Nanobody variants against an ASCH domain-containing protein

The target is an ASCH domain-containing protein: MLYFAAVRRIARMGSMQPELSWPFEGEVFPQGLLAVVQKTVSAGEFPALTVIHDDEGDWLVSDGVHDPNDGASKLRHLHHVVDLDPSLARLATMPPGHVAWRATRYDVWTIEEWTYPDE

The starting nanobody, numbered sequentially along its chain, is: QLQLQESGPGLVKPSETLSLTCTVSGGSVSSGPYYWGWIRQPPGKGLEWIGHIFAGRNTNYEPSLENRVTISVDTSKNQFSLKLSSVTAADTAVYYCARSFLFRMIDHRGQGTLVTVSS

Here is the predicted structure of the unmutated complex.
Amino acid sequence: MLYFAAVRRIARMGSMQPELSWPFEGEVFPQGLLAVVQKTVSAGEFPALTVIHDDEGDWLVSDGVHDPNDGASKLRHLHHVVDLDPSLARLATMPPGHVAWRATRYDVWTIEEWTYPDE
Amino acid sequence: QLQLQESGPGLVKPSETLSLTCTVSGGSVSSGPYYWGWIRQPPGKGLEWIGHIFAGRNTNYEPSLENRVTISVDTSKNQFSLKLSSVTAADTAVYYCARSFLFRMIDHRGQGTLVTVSS
């Protein structure tokens, strides 16, 4: 299942600049960095409960409740999402091939290795 | 590796509560970013999503069933469960427990268990 495929290609095109490659200078998300962000999260309607830094270097942010596919996600500058929820700021040091998840916006992030499941 | 197995009564009387348990082995019901859910297939019909639980605490249910369904987790037994109250013949179906990555991407499913609602 490759629901993210088209959006990921667009995000990758935006990350061709060296300053947008991990590891980030100063351990902060660069202002030009794009991510695939679920609309409920970018609108401030639901908290970010899952953040993926995948093996391709792409970033994905979802609310962990609603379906993030089929037009439910869009490209956003990731620093705008951090402005809405500063608890995401520390994830700038999360390496590729990892996921951060939590049960509520008030819980600490659990970070673990992660890859896309086979389809 | 990861295996899911449904258990529970195969026959339930009308107006009573259907109760099923899914036992998970080779993984943890409390690990993220996975959804632990229930789907069913009524005779001669397609699969119907019932609901899921994310991170052991965040539930989401099919709106038409919301008033009758509860999904919960027992981390000490590595199980999650379905309770569907006030059943009628329309609730007769094969019930499956499932793990999914992001809302819709089922990557593991149980064998299914037939539950018949009958006097």

All structures and binding outcomes here are computed predictions, not measurements.

The first variant is G32L, at a CDR1 glycine that only grazes target W101 and E112. The edit is predicted to be deleterious, so the starting design remains the current lead. No reliable binding mode emerges, perhaps because the loop needs glycine's flexibility or lacks room for a side chain.

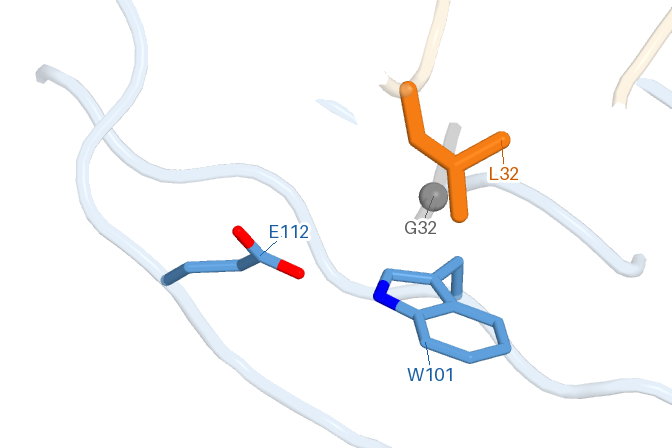
G32L is shown near target W101 and E112, with the old residue gray, the new one orange and the target's residues blue. Each close-up shows one of several predicted models, with close polar atoms joined by dashes; the text follows the consensus of the predictions, so the two can differ.

P33W/F103I replaces a CDR1 proline resting against target V99, W101 and W114, and a CDR3 phenylalanine lying on target H66 and D67. Computed binding goes down. The nanobody's placement becomes uncertain, and either the added bulk at 33 or the lost ring at 103 could be responsible.

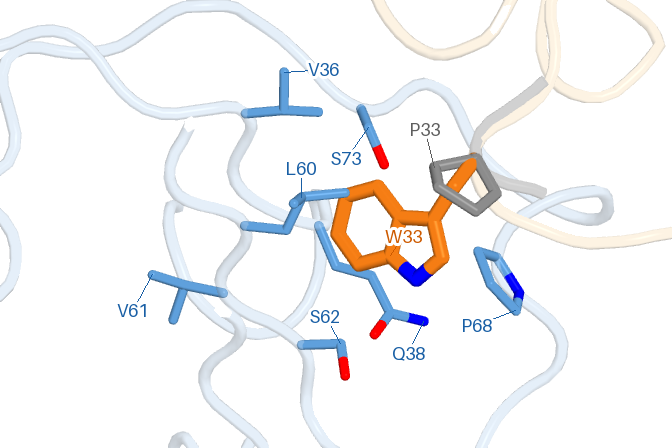
P33W is shown with target residues including V36, Q38, L60 and S62, the old binder overlaid on the new pose.

P33F changes only that proline, beside target V99, W101 and W114. It scores below the current lead. With no dependable complex to inspect, one can only infer that an aromatic ring fits this hydrophobic patch less well than compact proline.

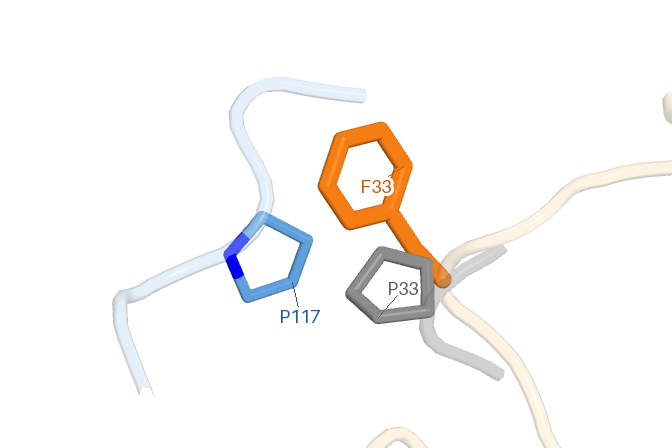
P33F is shown with target P117, the old binder overlaid on the new pose.

G32R puts a positive charge in place of the glycine near target W101 and E112. This is expected to reduce affinity. Arginine might in principle pair with the glutamate, but no convincing complex forms. Since leucine also does poorly, size or backbone geometry probably matters more than charge.

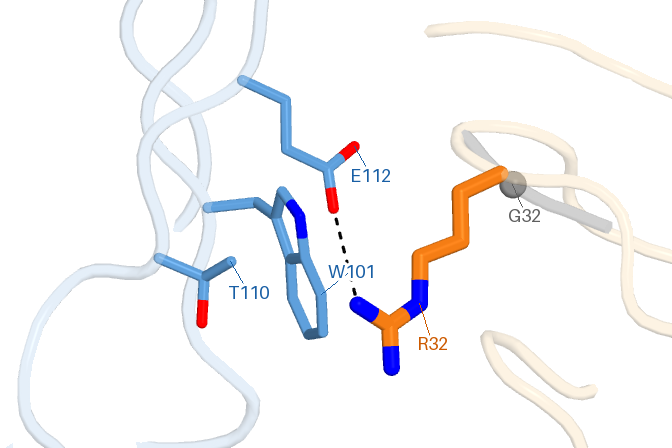
G32R is shown with target W101, T110 and E112, the old binder overlaid on the new pose.

S31Y enlarges a CDR1 serine that just reaches target W101. The edit is predicted to be neutral and is not kept. Tyrosine lies against target W101 and E112 and hydrogen-bonds to the latter. Losses elsewhere may cancel this gain, among them binder Y35's hydrogen bond to target G64 and binder R57's salt bridge to target D107.

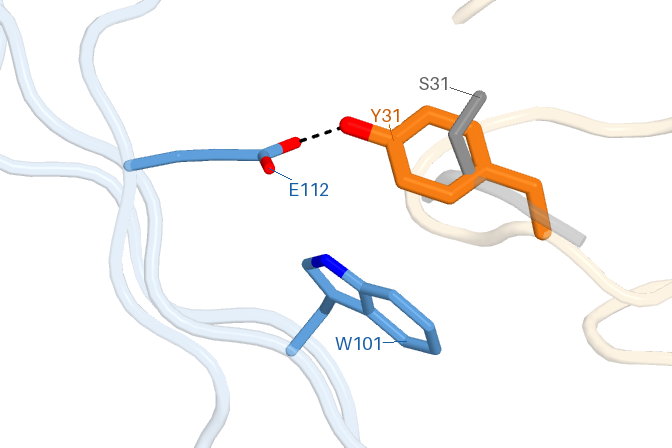
S31Y is shown beside target W101 and E112.

P33I tries a branched aliphatic side chain where proline meets target V99, W101 and W114. It is predicted to be harmful, and the binding mode is again unresolved. Hydrophobicity alone seems insufficient, and proline's shape or its restraint on the backbone may be what counts.

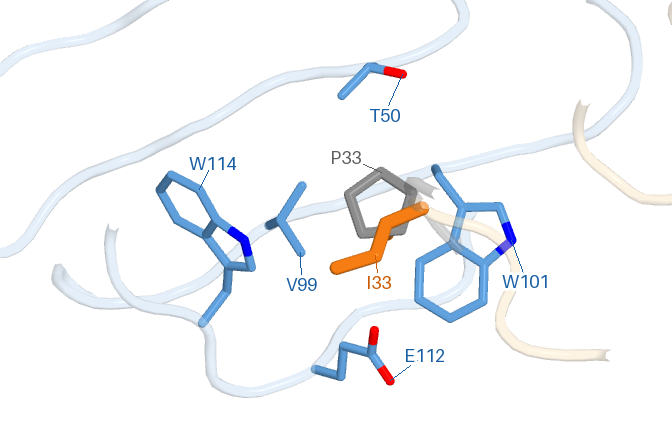
P33I is shown among target T50, V99, W101, E112 and W114.

G32L/A55W combines the leucine near target W101 and E112 with an edit to a CDR2 alanine that sits against target W101 and A103. The pair scores below the current lead and cannot be placed reliably. G32L is already unfavorable alone, so this says little about the tryptophan.

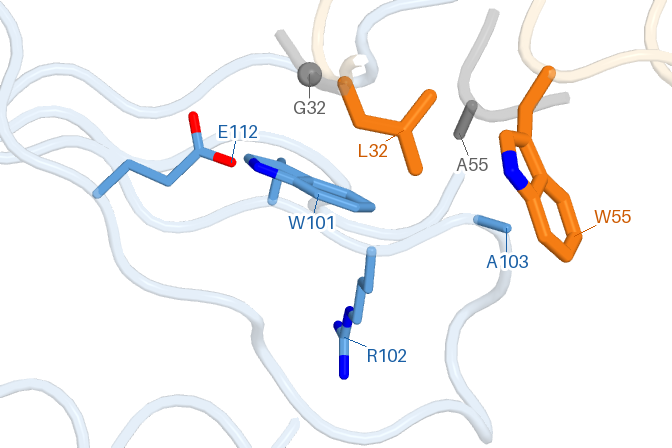
G32L and A55W are shown with target W101, R102, A103 and E112.

S31W/F54L alters the serine next to target W101 and a CDR2 phenylalanine covering target G64. Computed binding is about unchanged, and the current lead stands. In a shifted pose, tryptophan contacts target W101 and T110 and hydrogen-bonds to E112, while leucine hardly reaches G64. Binder P33 leaves target V99 and W114, so new contacts again appear to be traded for old.

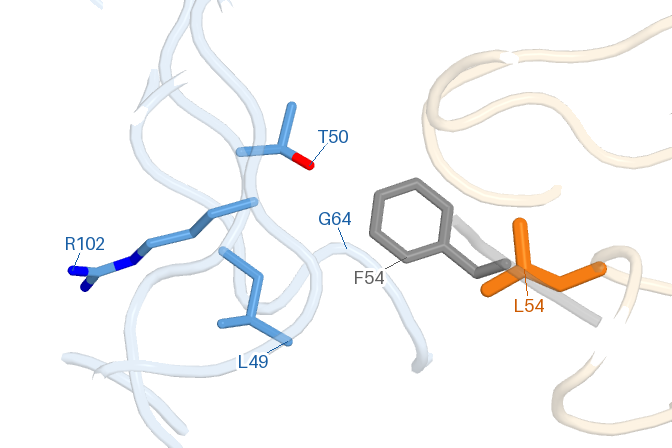
F54L is shown with target L49, T50, G64 and R102.

A55M/F103H changes the alanine against target W101 and A103 and the phenylalanine against target H66 and D67. Together the edits are predicted to be deleterious. No trustworthy pose results, and possible crowding at 55 cannot be separated from the effect of a more polar ring at 103.

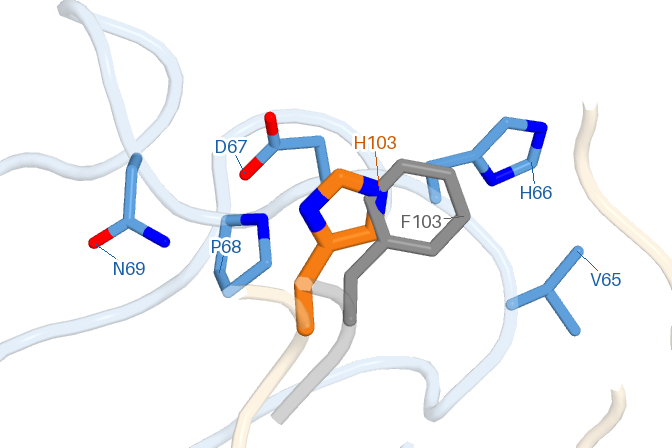
F103H is shown along the target loop from V65 to N69.

N60Y/F103R replaces a CDR2 asparagine that touches target V65 and hydrogen-bonds to its backbone, along with the phenylalanine on target H66 and D67. Computed binding falls. The complex is too uncertain to show why, and the pair does not reveal which edit is costly.

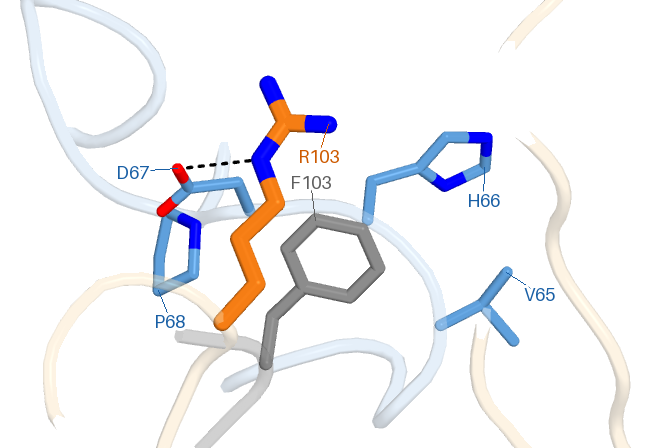
F103R is shown with target V65, H66, D67 and P68.

R57I/F103Y removes a CDR2 arginine that contacts target A103 and forms a salt bridge with target D107, and adds a hydroxyl to the ring on target H66 and D67. The combination is predicted to be harmless but is not adopted. Isoleucine keeps the A103 contact, and tyrosine spans target V65 to P68. That broader coverage may be offset by lost salt bridges, including the one from binder R104 to target D67.

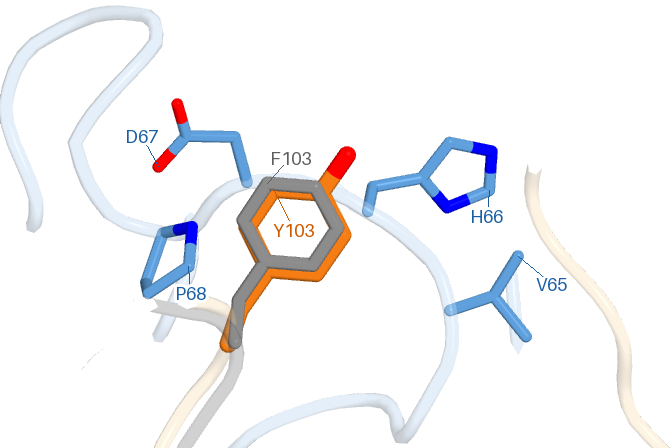
F103Y is shown with target V65, H66, D67 and P68.

N60I swaps the asparagine bonded to the target's V65 backbone for a nonpolar residue. It scores level with the current lead, which stays. Isoleucine still touches V65 without the hydrogen bond, suggesting that this bond is dispensable.

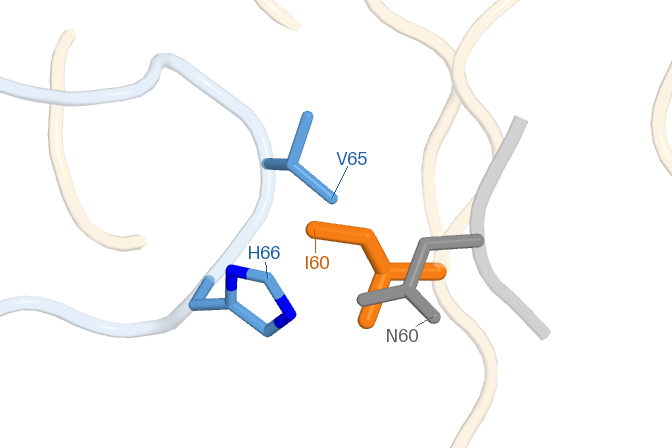
N60I is shown beside target V65 and H66.

Y35T/R57I shortens a CDR1 tyrosine that leans on target G64 and hydrogen-bonds to its backbone, and replaces the arginine at target A103 and D107. Computed binding rises sharply, and this variant becomes the current lead. Threonine only brushes G64, isoleucine stays on A103, and binder F54 and N58 gain contact with target V65. Removing the bulky tyrosine may let CDR2 settle against the target, although neither edit is tested alone and the credit belongs to the pair.

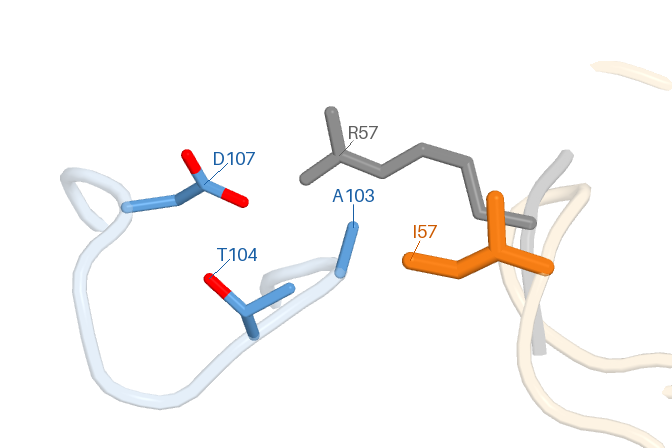
R57I is shown with target A103, T104 and D107.

On this background, N60Y replaces the asparagine that still hydrogen-bonds to the target's V65 backbone. The edit is predicted to be beneficial and is carried forward. Tyrosine reaches target H66, and contact between the rings plausibly outweighs the lost bond. This casts suspicion on F103R in the earlier pair, though the backgrounds differ.

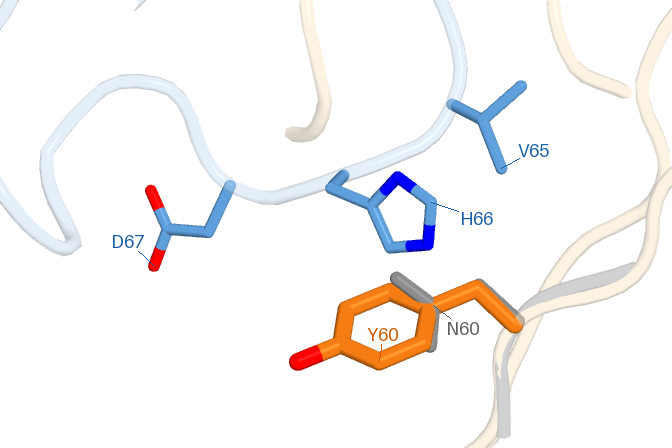
N60Y is shown with target V65, H66 and D67.

N58H edits a CDR2 asparagine that lies against target F46 and V65 and hydrogen-bonds to the backbone of target A103. It is expected to enhance affinity and joins the current lead. Histidine preserves those interactions and adds target L49, so its ring probably fills this hydrophobic site more fully while still satisfying the backbone.

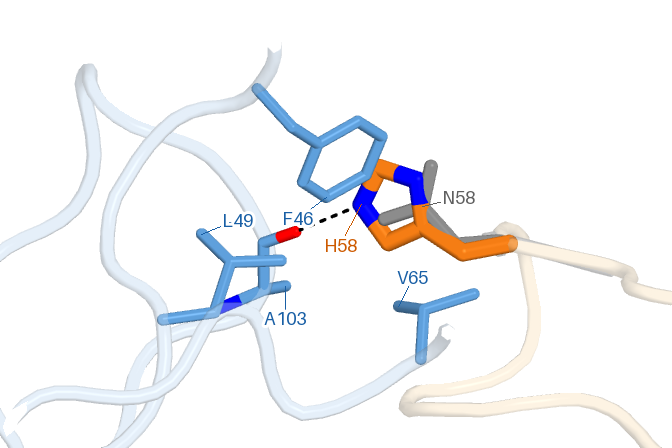
N58H is shown among target F46, L49, V65 and A103.

T59V/F101G changes a CDR2 threonine at the fringe of target V65 and a CDR3 phenylalanine nestled among target T50, I52, W114 and Y116. The variant scores far below the current lead and is dropped. Valine remains peripheral, glycine makes no lasting contact, and the pose shifts, with binder L102 and F103 moving onto target I52 and Y116. Losing the aromatic anchor is the likelier cause, though the edits are not separated.

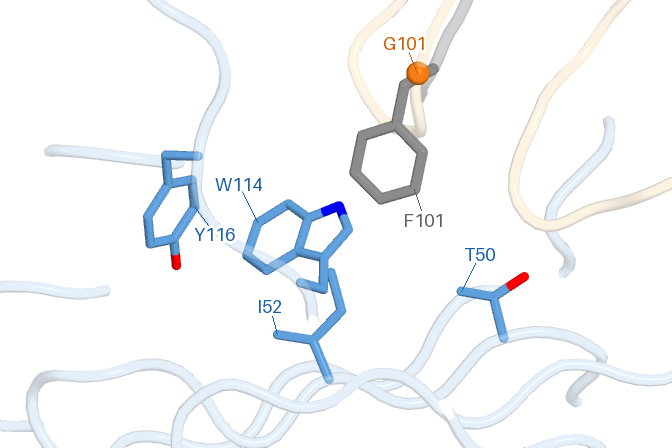
F101G is shown with target T50, I52, W114 and Y116.

F103Y, on its own, modifies the ring that now rests on target D67 and P68. It is predicted to be neutral and is not retained. Tyrosine keeps the same partners, so the hydroxyl seems to add little.

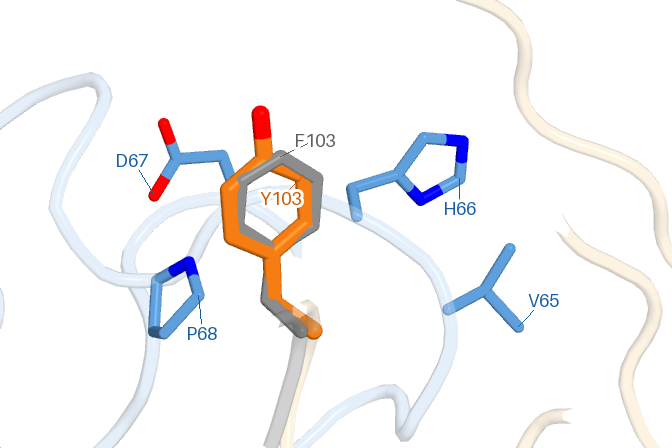
F103Y is shown along the target loop from V65 to P68.

The best design overall carries Y35T/R57I/N58H/N60Y, has a confidently modelled interface, and is predicted to bind far better than the start: QLQLQESGPGLVKPSETLSLTCTVSGGSVSSGPYTWGWIRQPPGKGLEWIGHIFAGIHTYYEPSLENRVTISVDTSKNQFSLKLSSVTAADTAVYYCARSFLFRMIDHRGQGTLVTVSS

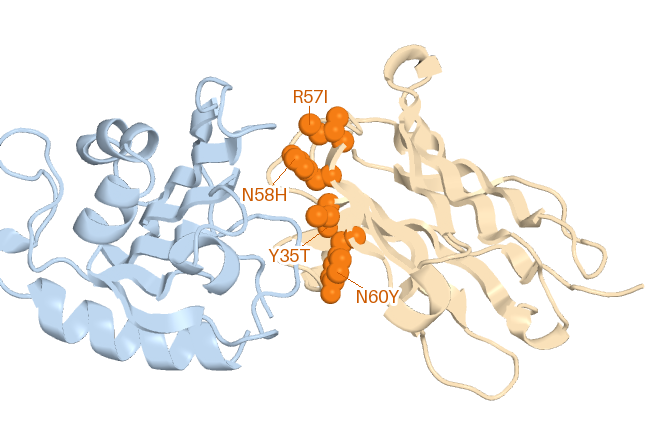
The final complex is shown with the target pale blue, the binder pale orange and the side chains that differ from the start as orange spheres.

The predictions favor a largely hydrophobic and aromatic interface, supported by hydrogen bonds involving backbone atoms. In CDR1 they favor keeping G32, whose backbone bonds to target W101, and P33, against target V99 and W101. They also favor a small threonine at binder position 35 together with isoleucine at 57. In CDR2, F54 and H58 cover the patch around target L49 and V65, H52 and H58 bond to the backbones of target V65 and A103, a small A55 meets target A103, and an aromatic Y60 reaches target H66. In CDR3, F101 sits among target T50, I52, W114 and Y116, L102 meets target F4 and L60, and M105 touches target M1 and P117. Either phenylalanine or tyrosine suits binder position 103, on target D67 and P68.

The predictions argue against large side chains at binder position 32 and against replacing P33. On the weaker evidence of paired edits, they also disfavor enlarging A55, removing the ring of F101, or putting isoleucine, histidine or arginine at 103. Extra aromatic contacts at position 31 bring no computed gain, apparently because they come at the expense of contacts elsewhere.